# A nanobody against a putative heavy-metal-binding protein from Paenibacillaceae

The target is a putative heavy-metal-binding protein from Paenibacillaceae; the sequence used may be one domain of it. The binder is a nanobody. Residues are numbered sequentially along each chain shown.

Target sequence: MALFGKKEKQEEVQQELDMLVTTTENIGRPYEVLGLVTAKTRKTIDFDYETTTNELVQRAMRIEADAIVGFKYEISNTGSITDIIAYGTAVKFK

Starting binder sequence: QVQLVESGGALVQPGGSLRLSCAASGFTVSLNLMRWYRQAPGKEREWVAGMTGGTGITSYEDSVKGRFTISRDDARNTVYLQMNSLKPEDTAVYYCNVVLAHDYWGQGTQVTVSS

Predicted complex (target, then binder):
Amino acid sequence: MALFGKKEKQEEVQQELDMLVTTTENIGRPYEVLGLVTAKTRKTIDFDYETTTNELVQRAMRIEADAIVGFKYEISNTGSITDIIAYGTAVKFK
Amino acid sequence: QVQLVESGGALVQPGGSLRLSCAASGFTVSLNLMRWYRQAPGKEREWVAGMTGGTGITSYEDSVKGRFTISRDDARNTVYLQMNSLKPEDTAVYYCNVVLAHDYWGQGTQVTVSS
Repeated sequence: MALFGKKEKQEEVQQELDMLVTTTENIGRPYEVLGLVTAKTRKTIDFDYETTTNELVQRAMRIEADAIVGFKYEISNTGSITDIIAYGTAVKFK
Repeated sequence: QVQLVESGGALVQPGGSLRLSCAASGFTVSLNLMRWYRQAPGKEREWVAGMTGGTGITSYEDSVKGRFTISRDDARNTVYLQMNSLKPEDTAVYYCNVVLAHDYWGQGTQVTVSS
């Protein structure tokens, strides 16, 4: 019983940045949508998804977002060049 | 009880520098998204800079980028805004902000850049 009730309490909160970035839309509090945010970086020898995510967070901060919901990556390959595209919905808590 | 107390505002000449401080209590600065805002007379409050908790990702409004730097001192539970190359347009009351269960704001500190 207690086990099922605690599964909704996302243990990985300690692993996320201070700005909540989640792949889901349900974050347990009301919010207003600010808009889509996107970031793109080019993979080279030193590939790093974190760089793309950090840029996305910076863009969300510039529009005063409190969190990003519906977060996703996309990979775009053109020849030997790989682009990483991160996107999500920037939101403001109520 | 959450409190934010800004300090360091002063009258400075154009081209001068100031460092603002935001002393926080009731929560841990290094775990939270900290922001600086400013409000000039007759204008709406505008976002200036922000810093996430954890790794400390920073972001800046375009007009201050390269001149202002947000930073923090975890031991003092304090956020800073280093302001260089100050312009008359930077004249405003500067506010520190954190979003927890609610938005919390300090009382503000006045920065005046003489023209």

Every structure and ranking on this page is computed, and none has been tested by experiment.

The starting design sits on a target helix running from E50 to R62, beside an acidic loop that includes E16 and D18. Binder L33, W47, T52, I57 and S59 gather around target M61. Binder I57 also packs against N54, V57 and Q58, while T58 hydrogen-bonds to Q58 through its backbone. Deeper in, binder R35 forms a salt bridge with D66, Y37 hydrogen-bonds to E64, and V99 rests on D66 and F93. Binder L100 reaches R29 through a backbone hydrogen bond.

Each mutant is built from the reference, the best design so far, and replaces it only if it ranks better.

## 1. I57T

This edit in CDR2 swaps a greasy side chain for a smaller, polar one. In the reference, I57 packs on the target's N54, V57, Q58 and M61.

The mutant ranks far worse, and the reference stands. The model no longer places the interface with confidence, so there are no new contacts to read. Threonine probably fills the space beside V57 and M61 less well.

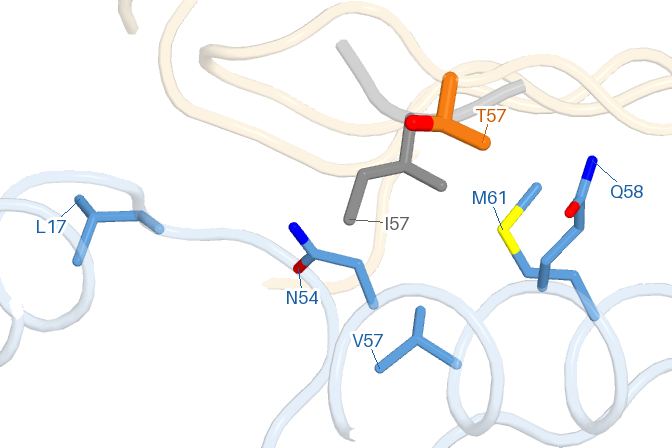
Close-up of I57T with target residues L17, N54, V57, Q58 and M61; the old side chain is gray, the new one orange and the target blue. Only one of the repeated predictions is pictured each time, with dashes for its possible hydrogen bonds; the text counts only contacts that most of the models share.

## 2. L31N and D103K

L31, in CDR1, only grazes target D18. D103, in CDR3, makes slight contact with target K92.

Together the edits bring a predicted gain, and both carry forward into the new reference. N31 now packs on E16, where a polar side chain plausibly suits the acidic loop better than leucine. K103 just reaches K94, and R35 no longer sits close to the like-charged K92. The two edits are not separated, so neither can claim the gain.

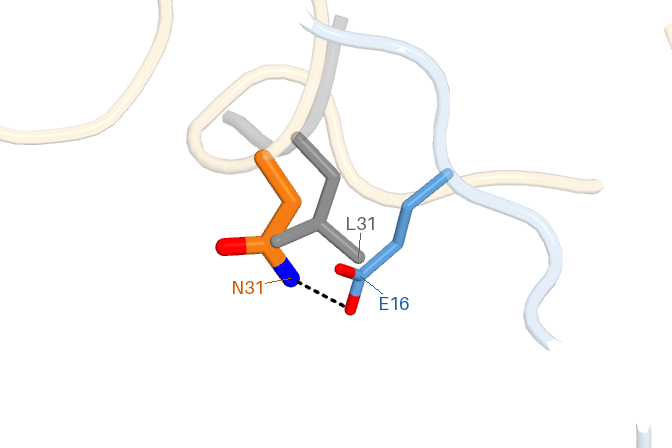
Close-up of L31N beside target residue E16.

## 3. T52W

T52, in CDR2, is a small side chain packing on target M61. The edit puts a large aromatic ring in its place.

Predicted affinity decreases sharply, and the reference is kept. No trustworthy arrangement emerges for W52. Its bulk may simply be too much for the space left by the neighboring side chains.

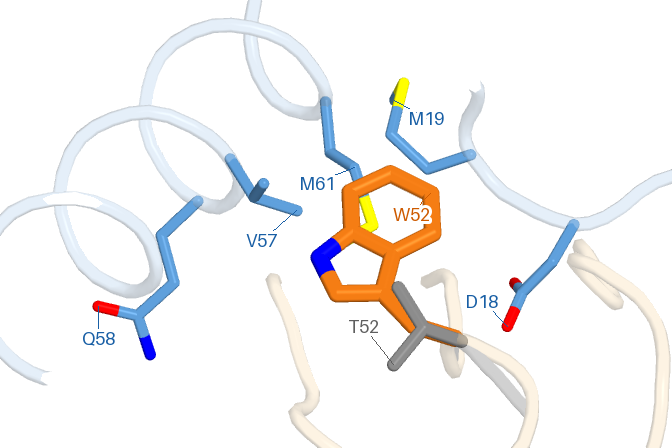
Close-up of T52W, laid onto the earlier design's pose, with target residues D18, M19, V57, Q58 and M61.

## 4. G54D and I57S

Both edits fall in CDR2. G54 lies at the edge of target D18, and I57 covers N54, V57, Q58 and M61.

This mutant ranks far worse and is set aside. The interface is not modelled reliably. An acid at 54 would probably meet repulsion from D18, while serine gives up most of isoleucine's greasy surface; the shares of the two edits are unknown.

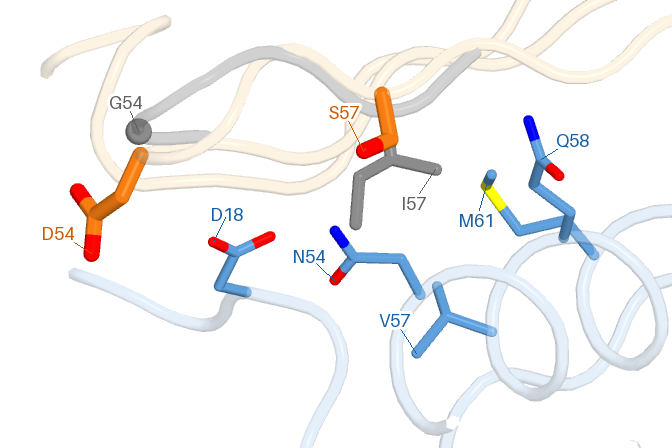
Close-up of G54D and I57S, laid onto the earlier design's pose, with target residues D18, N54, V57, Q58 and M61.

## 5. I57T and H102Y

The threonine edit at 57 returns, now with a change in CDR3. H102 packs on target F93 and hydrogen-bonds to the backbone of K94; I57 keeps its packing along the helix.

The result is a large predicted loss, so neither edit is kept. Again the binding pose is uncertain. Losing isoleucine's greasy contact is a likely contributor, but the effect of H102Y cannot be told apart.

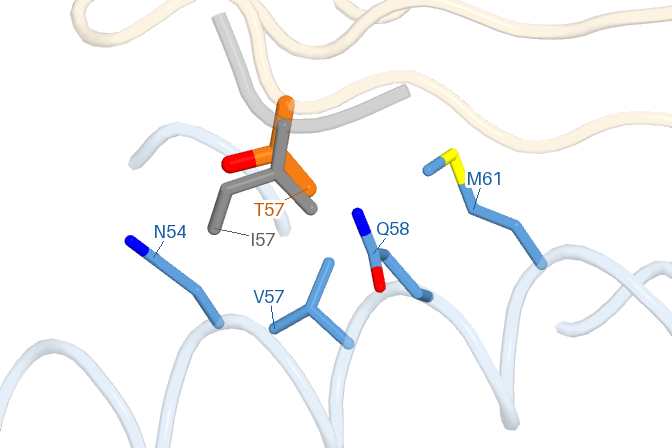
Close-up of I57T with target residues N54, V57, Q58 and M61.

## 6. T52W, I57T and A101T

This mutant joins two CDR2 edits to one in CDR3. T52 packs on target M61, I57 on N54, V57, Q58 and M61, and A101 has no steady contact with the target.

It ranks far worse, leaving the reference in place. The model gives no dependable view of the new side chains, and the contacts do not show which edit matters most.

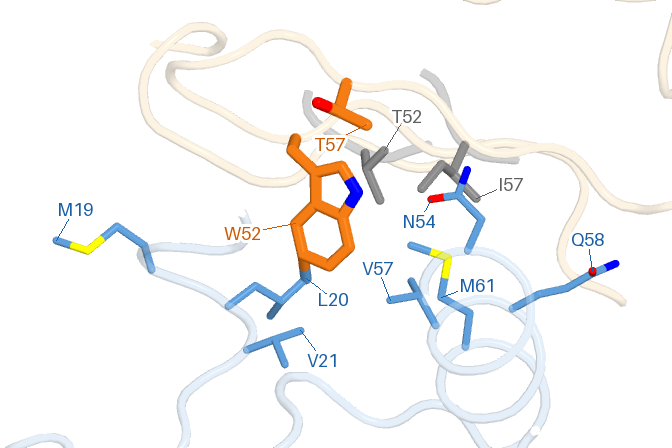
Close-up of T52W and I57T with target residues M19, L20, V21, N54, V57, Q58 and M61.

## 7. L33Y, S59T and V99L

L33 shares a backbone hydrogen bond with target L17 and packs on D18 and M19. S59 packs on Q58 and M61 and hydrogen-bonds to the backbone of Q58. V99 packs on L17, D66 and F93.

Predicted affinity falls steeply, and the reference remains. The pose is lost to confident modelling. All three replacements are larger, so crowding is a reasonable guess, though no single edit can be blamed.

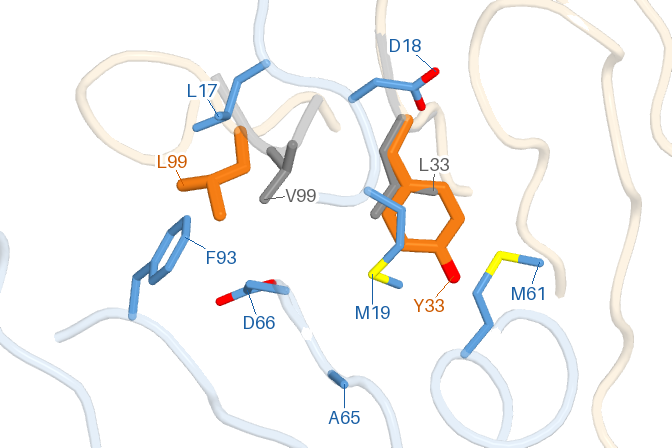
Close-up of L33Y and V99L, laid onto the earlier design's pose, with target residues L17, D18, M19, M61, A65, D66 and F93.

## 8. I57Y

Here I57, still packed on target N54, V57, Q58 and M61, becomes a larger aromatic residue that can also hydrogen-bond.

The mutant ranks far worse and goes no further. Y57 hydrogen-bonds to E50 and packs on E50 and N54, but its contacts with V57, Q58 and M61 disappear. The new polar contact probably does not repay that lost packing.

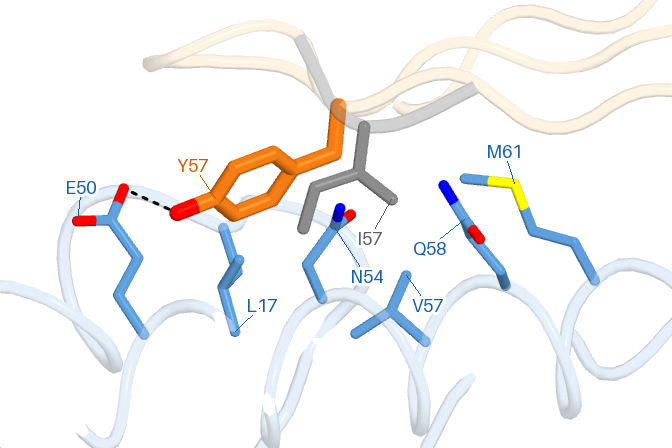
Close-up of I57Y with target residues L17, E50, N54, V57, Q58 and M61.

## 9. T52W, G54R and I57T

Three CDR2 edits arrive together. T52 packs on target M61, G54 skims D18, and I57 packs on N54, V57, Q58 and M61.

This mutant ranks better, and all three edits enter the reference. W52 now packs on M19, V21, T53, N54 and V57, with hydrogen bonds to D18 and the backbone of M19. R54 forms a salt bridge with E50 and a backbone hydrogen bond to D18. T57 hydrogen-bonds to N54, and neighboring T55 gains contacts with E50 and N54. The tryptophan seems to take over greasy contact that I57 once supplied, but the gain belongs to the set.

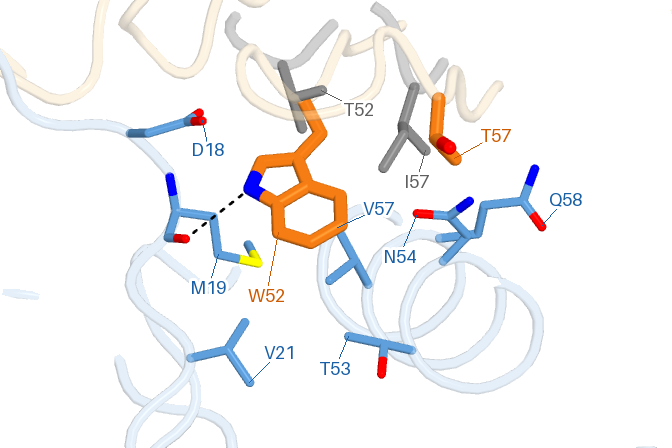
Close-up of T52W and I57T with target residues D18, M19, V21, T53, N54, V57 and Q58.

## 10. L100G

L100, in CDR3, packs on target Q14 and L17. The edit removes its side chain altogether.

There is a plain predicted loss, and L100 stays. G100 makes only light contact with Q15, E16 and L17, while N31 loses its packing and hydrogen bond at E16. The missing greasy surface is the likely cause.

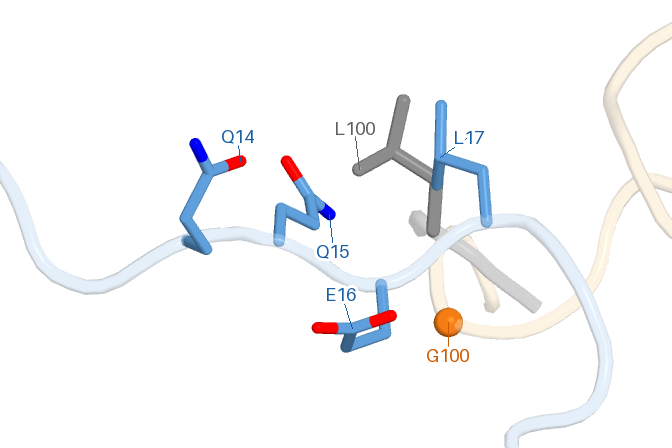
Close-up of L100G with target residues Q14, Q15, E16 and L17.

## 11. N32M and T58L

N32, in CDR1, packs on target E16 and hydrogen-bonds to the backbone of L17. T58, in CDR2, uses its own backbone to hydrogen-bond to Q58.

The pair ranks far worse, so the reference is unchanged. L58 keeps the backbone bond, but M32 merely brushes E16 and D18, and N31 no longer packs on E16. Methionine cannot replace asparagine's side-chain hydrogen bond, which may explain part of the drop.

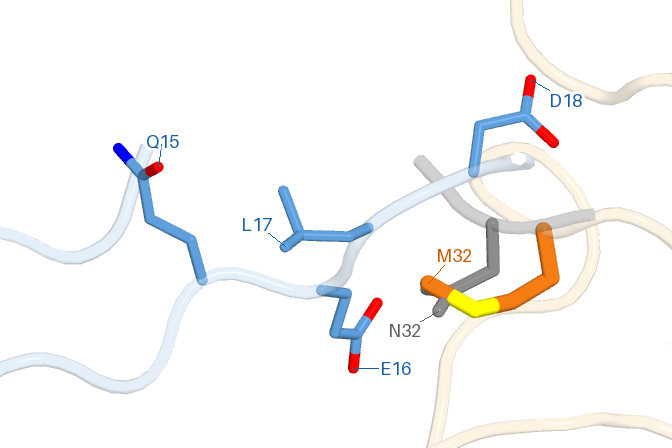
Close-up of N32M with target residues Q15, E16, L17 and D18.

## 12. T57I

This edit restores isoleucine at 57, now beside W52 and R54. In the reference, T57 hydrogen-bonds to target N54 and packs on N54 and Q58.

Predicted affinity decreases greatly, and T57 is retained. I57 still packs on N54 and Q58 but cannot make the side-chain hydrogen bond. W52 gains M61 and R54 gains a salt bridge with D18, yet W52 loses its hydrogen bond to D18, L33 its backbone bond there, and N31 its packing on E16. In this setting, a small polar residue appears to fit better.

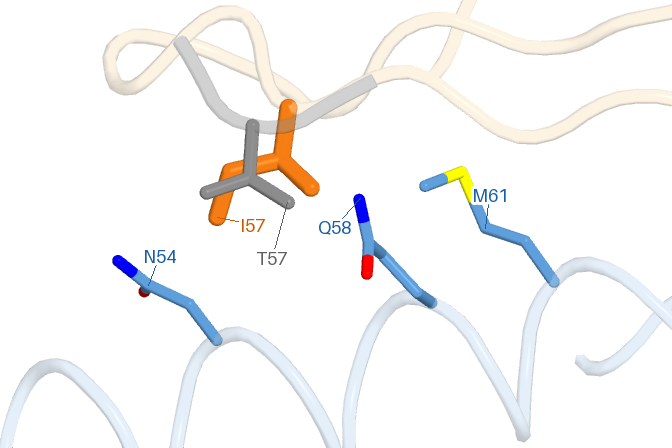
Close-up of T57I with target residues N54, Q58 and M61.

## 13. F27V and G53S

F27, in CDR1, lightly touches target Q15. G53, in CDR2, makes a backbone hydrogen bond to D18.

The mutant ranks about level, so the reference does not change. V27 remains peripheral, near Q15 and E16. S53 keeps the backbone bond and adds one from its side chain to D18, but L33 loses its packing on M61. Those changes may offset each other.

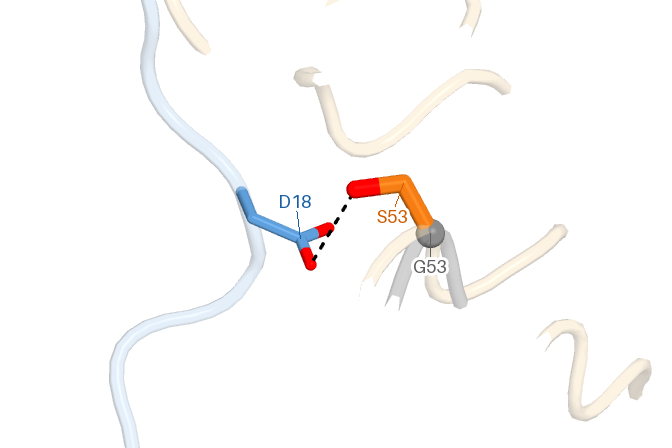
Close-up of G53S beside target residue D18.

## 14. T57N

T57, which hydrogen-bonds to target N54 and packs on N54 and Q58, is exchanged for another polar residue.

This brings a large predicted loss, and threonine stays. The model is unsure of the resulting interface, so the contacts do not explain the drop. Polarity alone evidently does not satisfy this position.

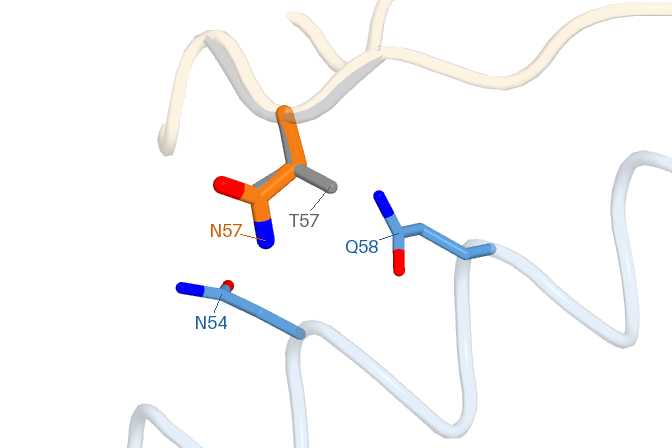
Close-up of T57N, laid onto the earlier design's pose, with target residues N54 and Q58.

## 15. L33K, G53D and T57Y

L33 has backbone hydrogen bonds to target L17 and D18 and packs on D18, M19 and M61. G53 offers its backbone to D18, and T57 contacts N54 and Q58.

The combination ranks far worse and is dropped. No reliable pose results. Placing an acid at 53, next to D18, probably adds repulsion, but the three effects cannot be separated.

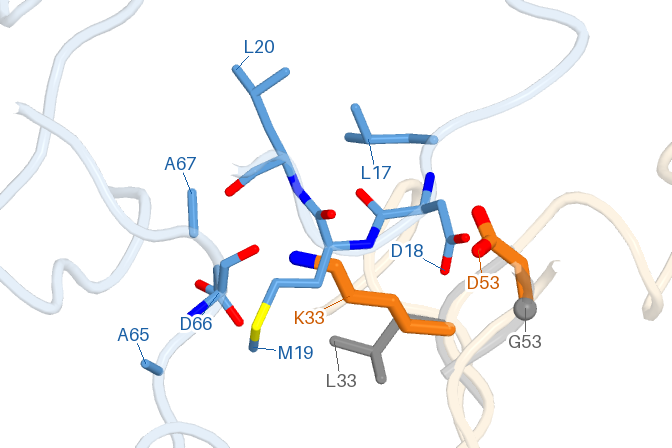
Close-up of L33K and G53D, laid onto the earlier design's pose, with target residues L17, D18, M19, L20, A65, D66 and A67.

## 16. A101T

A101, in CDR3, has no steady target contact. The edit adds a small side chain able to hydrogen-bond.

The mutant ranks better, and T101 joins the reference. Its side chain hydrogen-bonds to the backbone of V13 and Q15, its backbone bonds to Q14 and R29, and it packs on Q14. Y104 also gains packing and a hydrogen bond at Q14, while N31 loses its packing on E16. As the only edit, A101T accounts for the gain, probably through its added polar group.

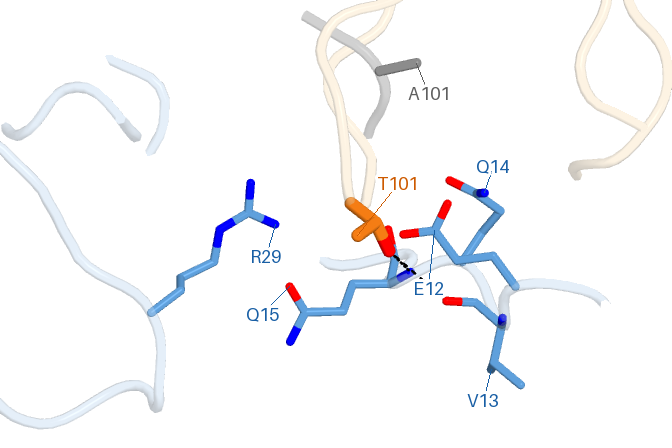
Close-up of A101T, with the old binder laid onto the new pose, and target residues E12, V13, Q14, Q15 and R29.

## 17. G53N

G53 again contributes its backbone hydrogen bond to target D18. The edit gives this glycine a polar side chain.

Predicted affinity drops heavily, and G53 remains. The new side chain has no confidently modelled position. Asparagine's extra size may be poorly tolerated here.

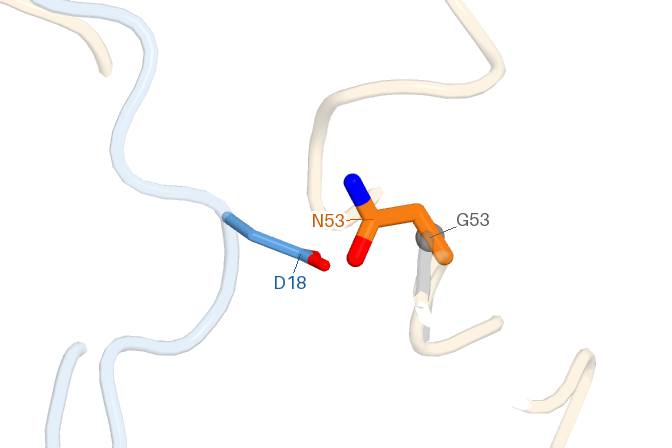
Close-up of G53N, laid onto the earlier design's pose, beside target residue D18.

## 18. N32S, R54I and H102R

N32 packs on and hydrogen-bonds to target E16. R54 pairs with E50 and makes a backbone hydrogen bond to D18. H102 hydrogen-bonds to E12.

The mutant ranks far worse, and none of its edits is adopted. The interface cannot be modelled with confidence. Isoleucine cannot keep arginine's salt bridge with E50, a likely part of the loss, though the edits are not isolated.

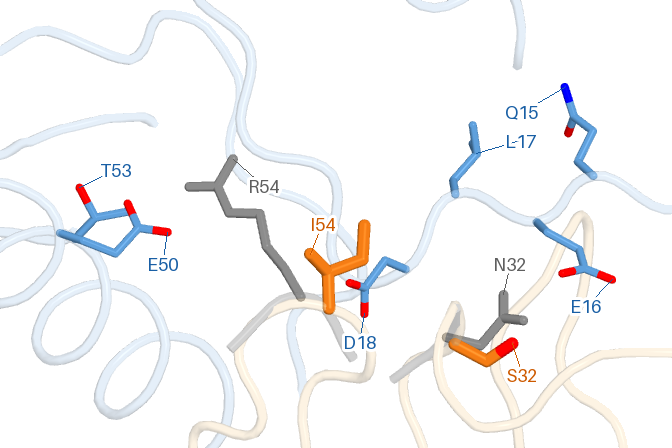
Close-up of N32S and R54I, laid onto the earlier design's pose, with target residues Q15, E16, L17, D18, E50 and T53.

## The final design

The best design is the mutant from section 16. It carries L31N, T52W, G54R, I57T, A101T and D103K, and ranks far better than the start.

Final binder sequence: QVQLVESGGALVQPGGSLRLSCAASGFTVSNNLMRWYRQAPGKEREWVAGMWGRTGTTSYEDSVKGRFTISRDDARNTVYLQMNSLKPEDTAVYYCNVVLTHKYWGQGTQVTVSS

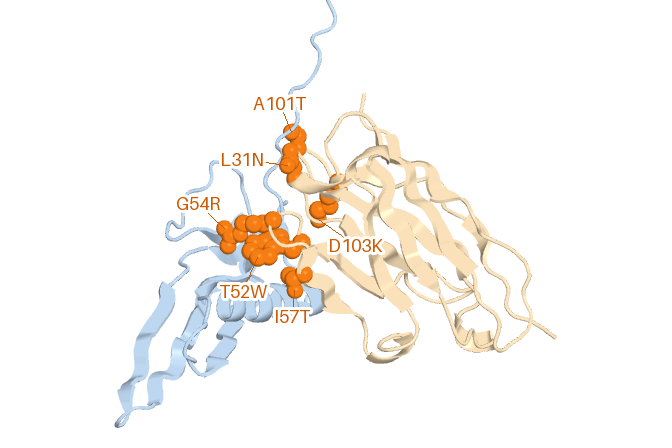
The whole final complex, with the target pale blue, the binder pale orange and the side chains that differ from the start as orange spheres.

## What this target wants from a binder

The predictions favor a CDR2 that works as a unit. W52 supplies broad aromatic contact over M19, V21 and the helix, R54 answers the acid E50, and T57 stays small and polar beside N54 and Q58. Context matters: W52 or T57 alone ranks far worse in the earlier design, where I57 is preferred. Once W52 and R54 are present, isoleucine and asparagine at 57 both rank far worse than threonine. R54 may be what lets the set work, but no mutant isolates it.

Position 53 favors glycine. Asparagine there costs heavily, aspartate appears only in a poor combination, and serine, tested with F27V, is roughly neutral. Near D18 and E50, added acids look unwise.

In CDR3, the predictions favor a greasy L100 against Q14 and a small hydrogen-bonding T101 along the loop from V13 to Q15. The benefit of T101 is clear only in the later design. N31 and K103 arrive together, so their separate worth is unknown.

L33, N32, S59, V99 and H102 are best left alone for now: every mutant changing them ranks far worse, but always alongside other edits, so the evidence is indirect.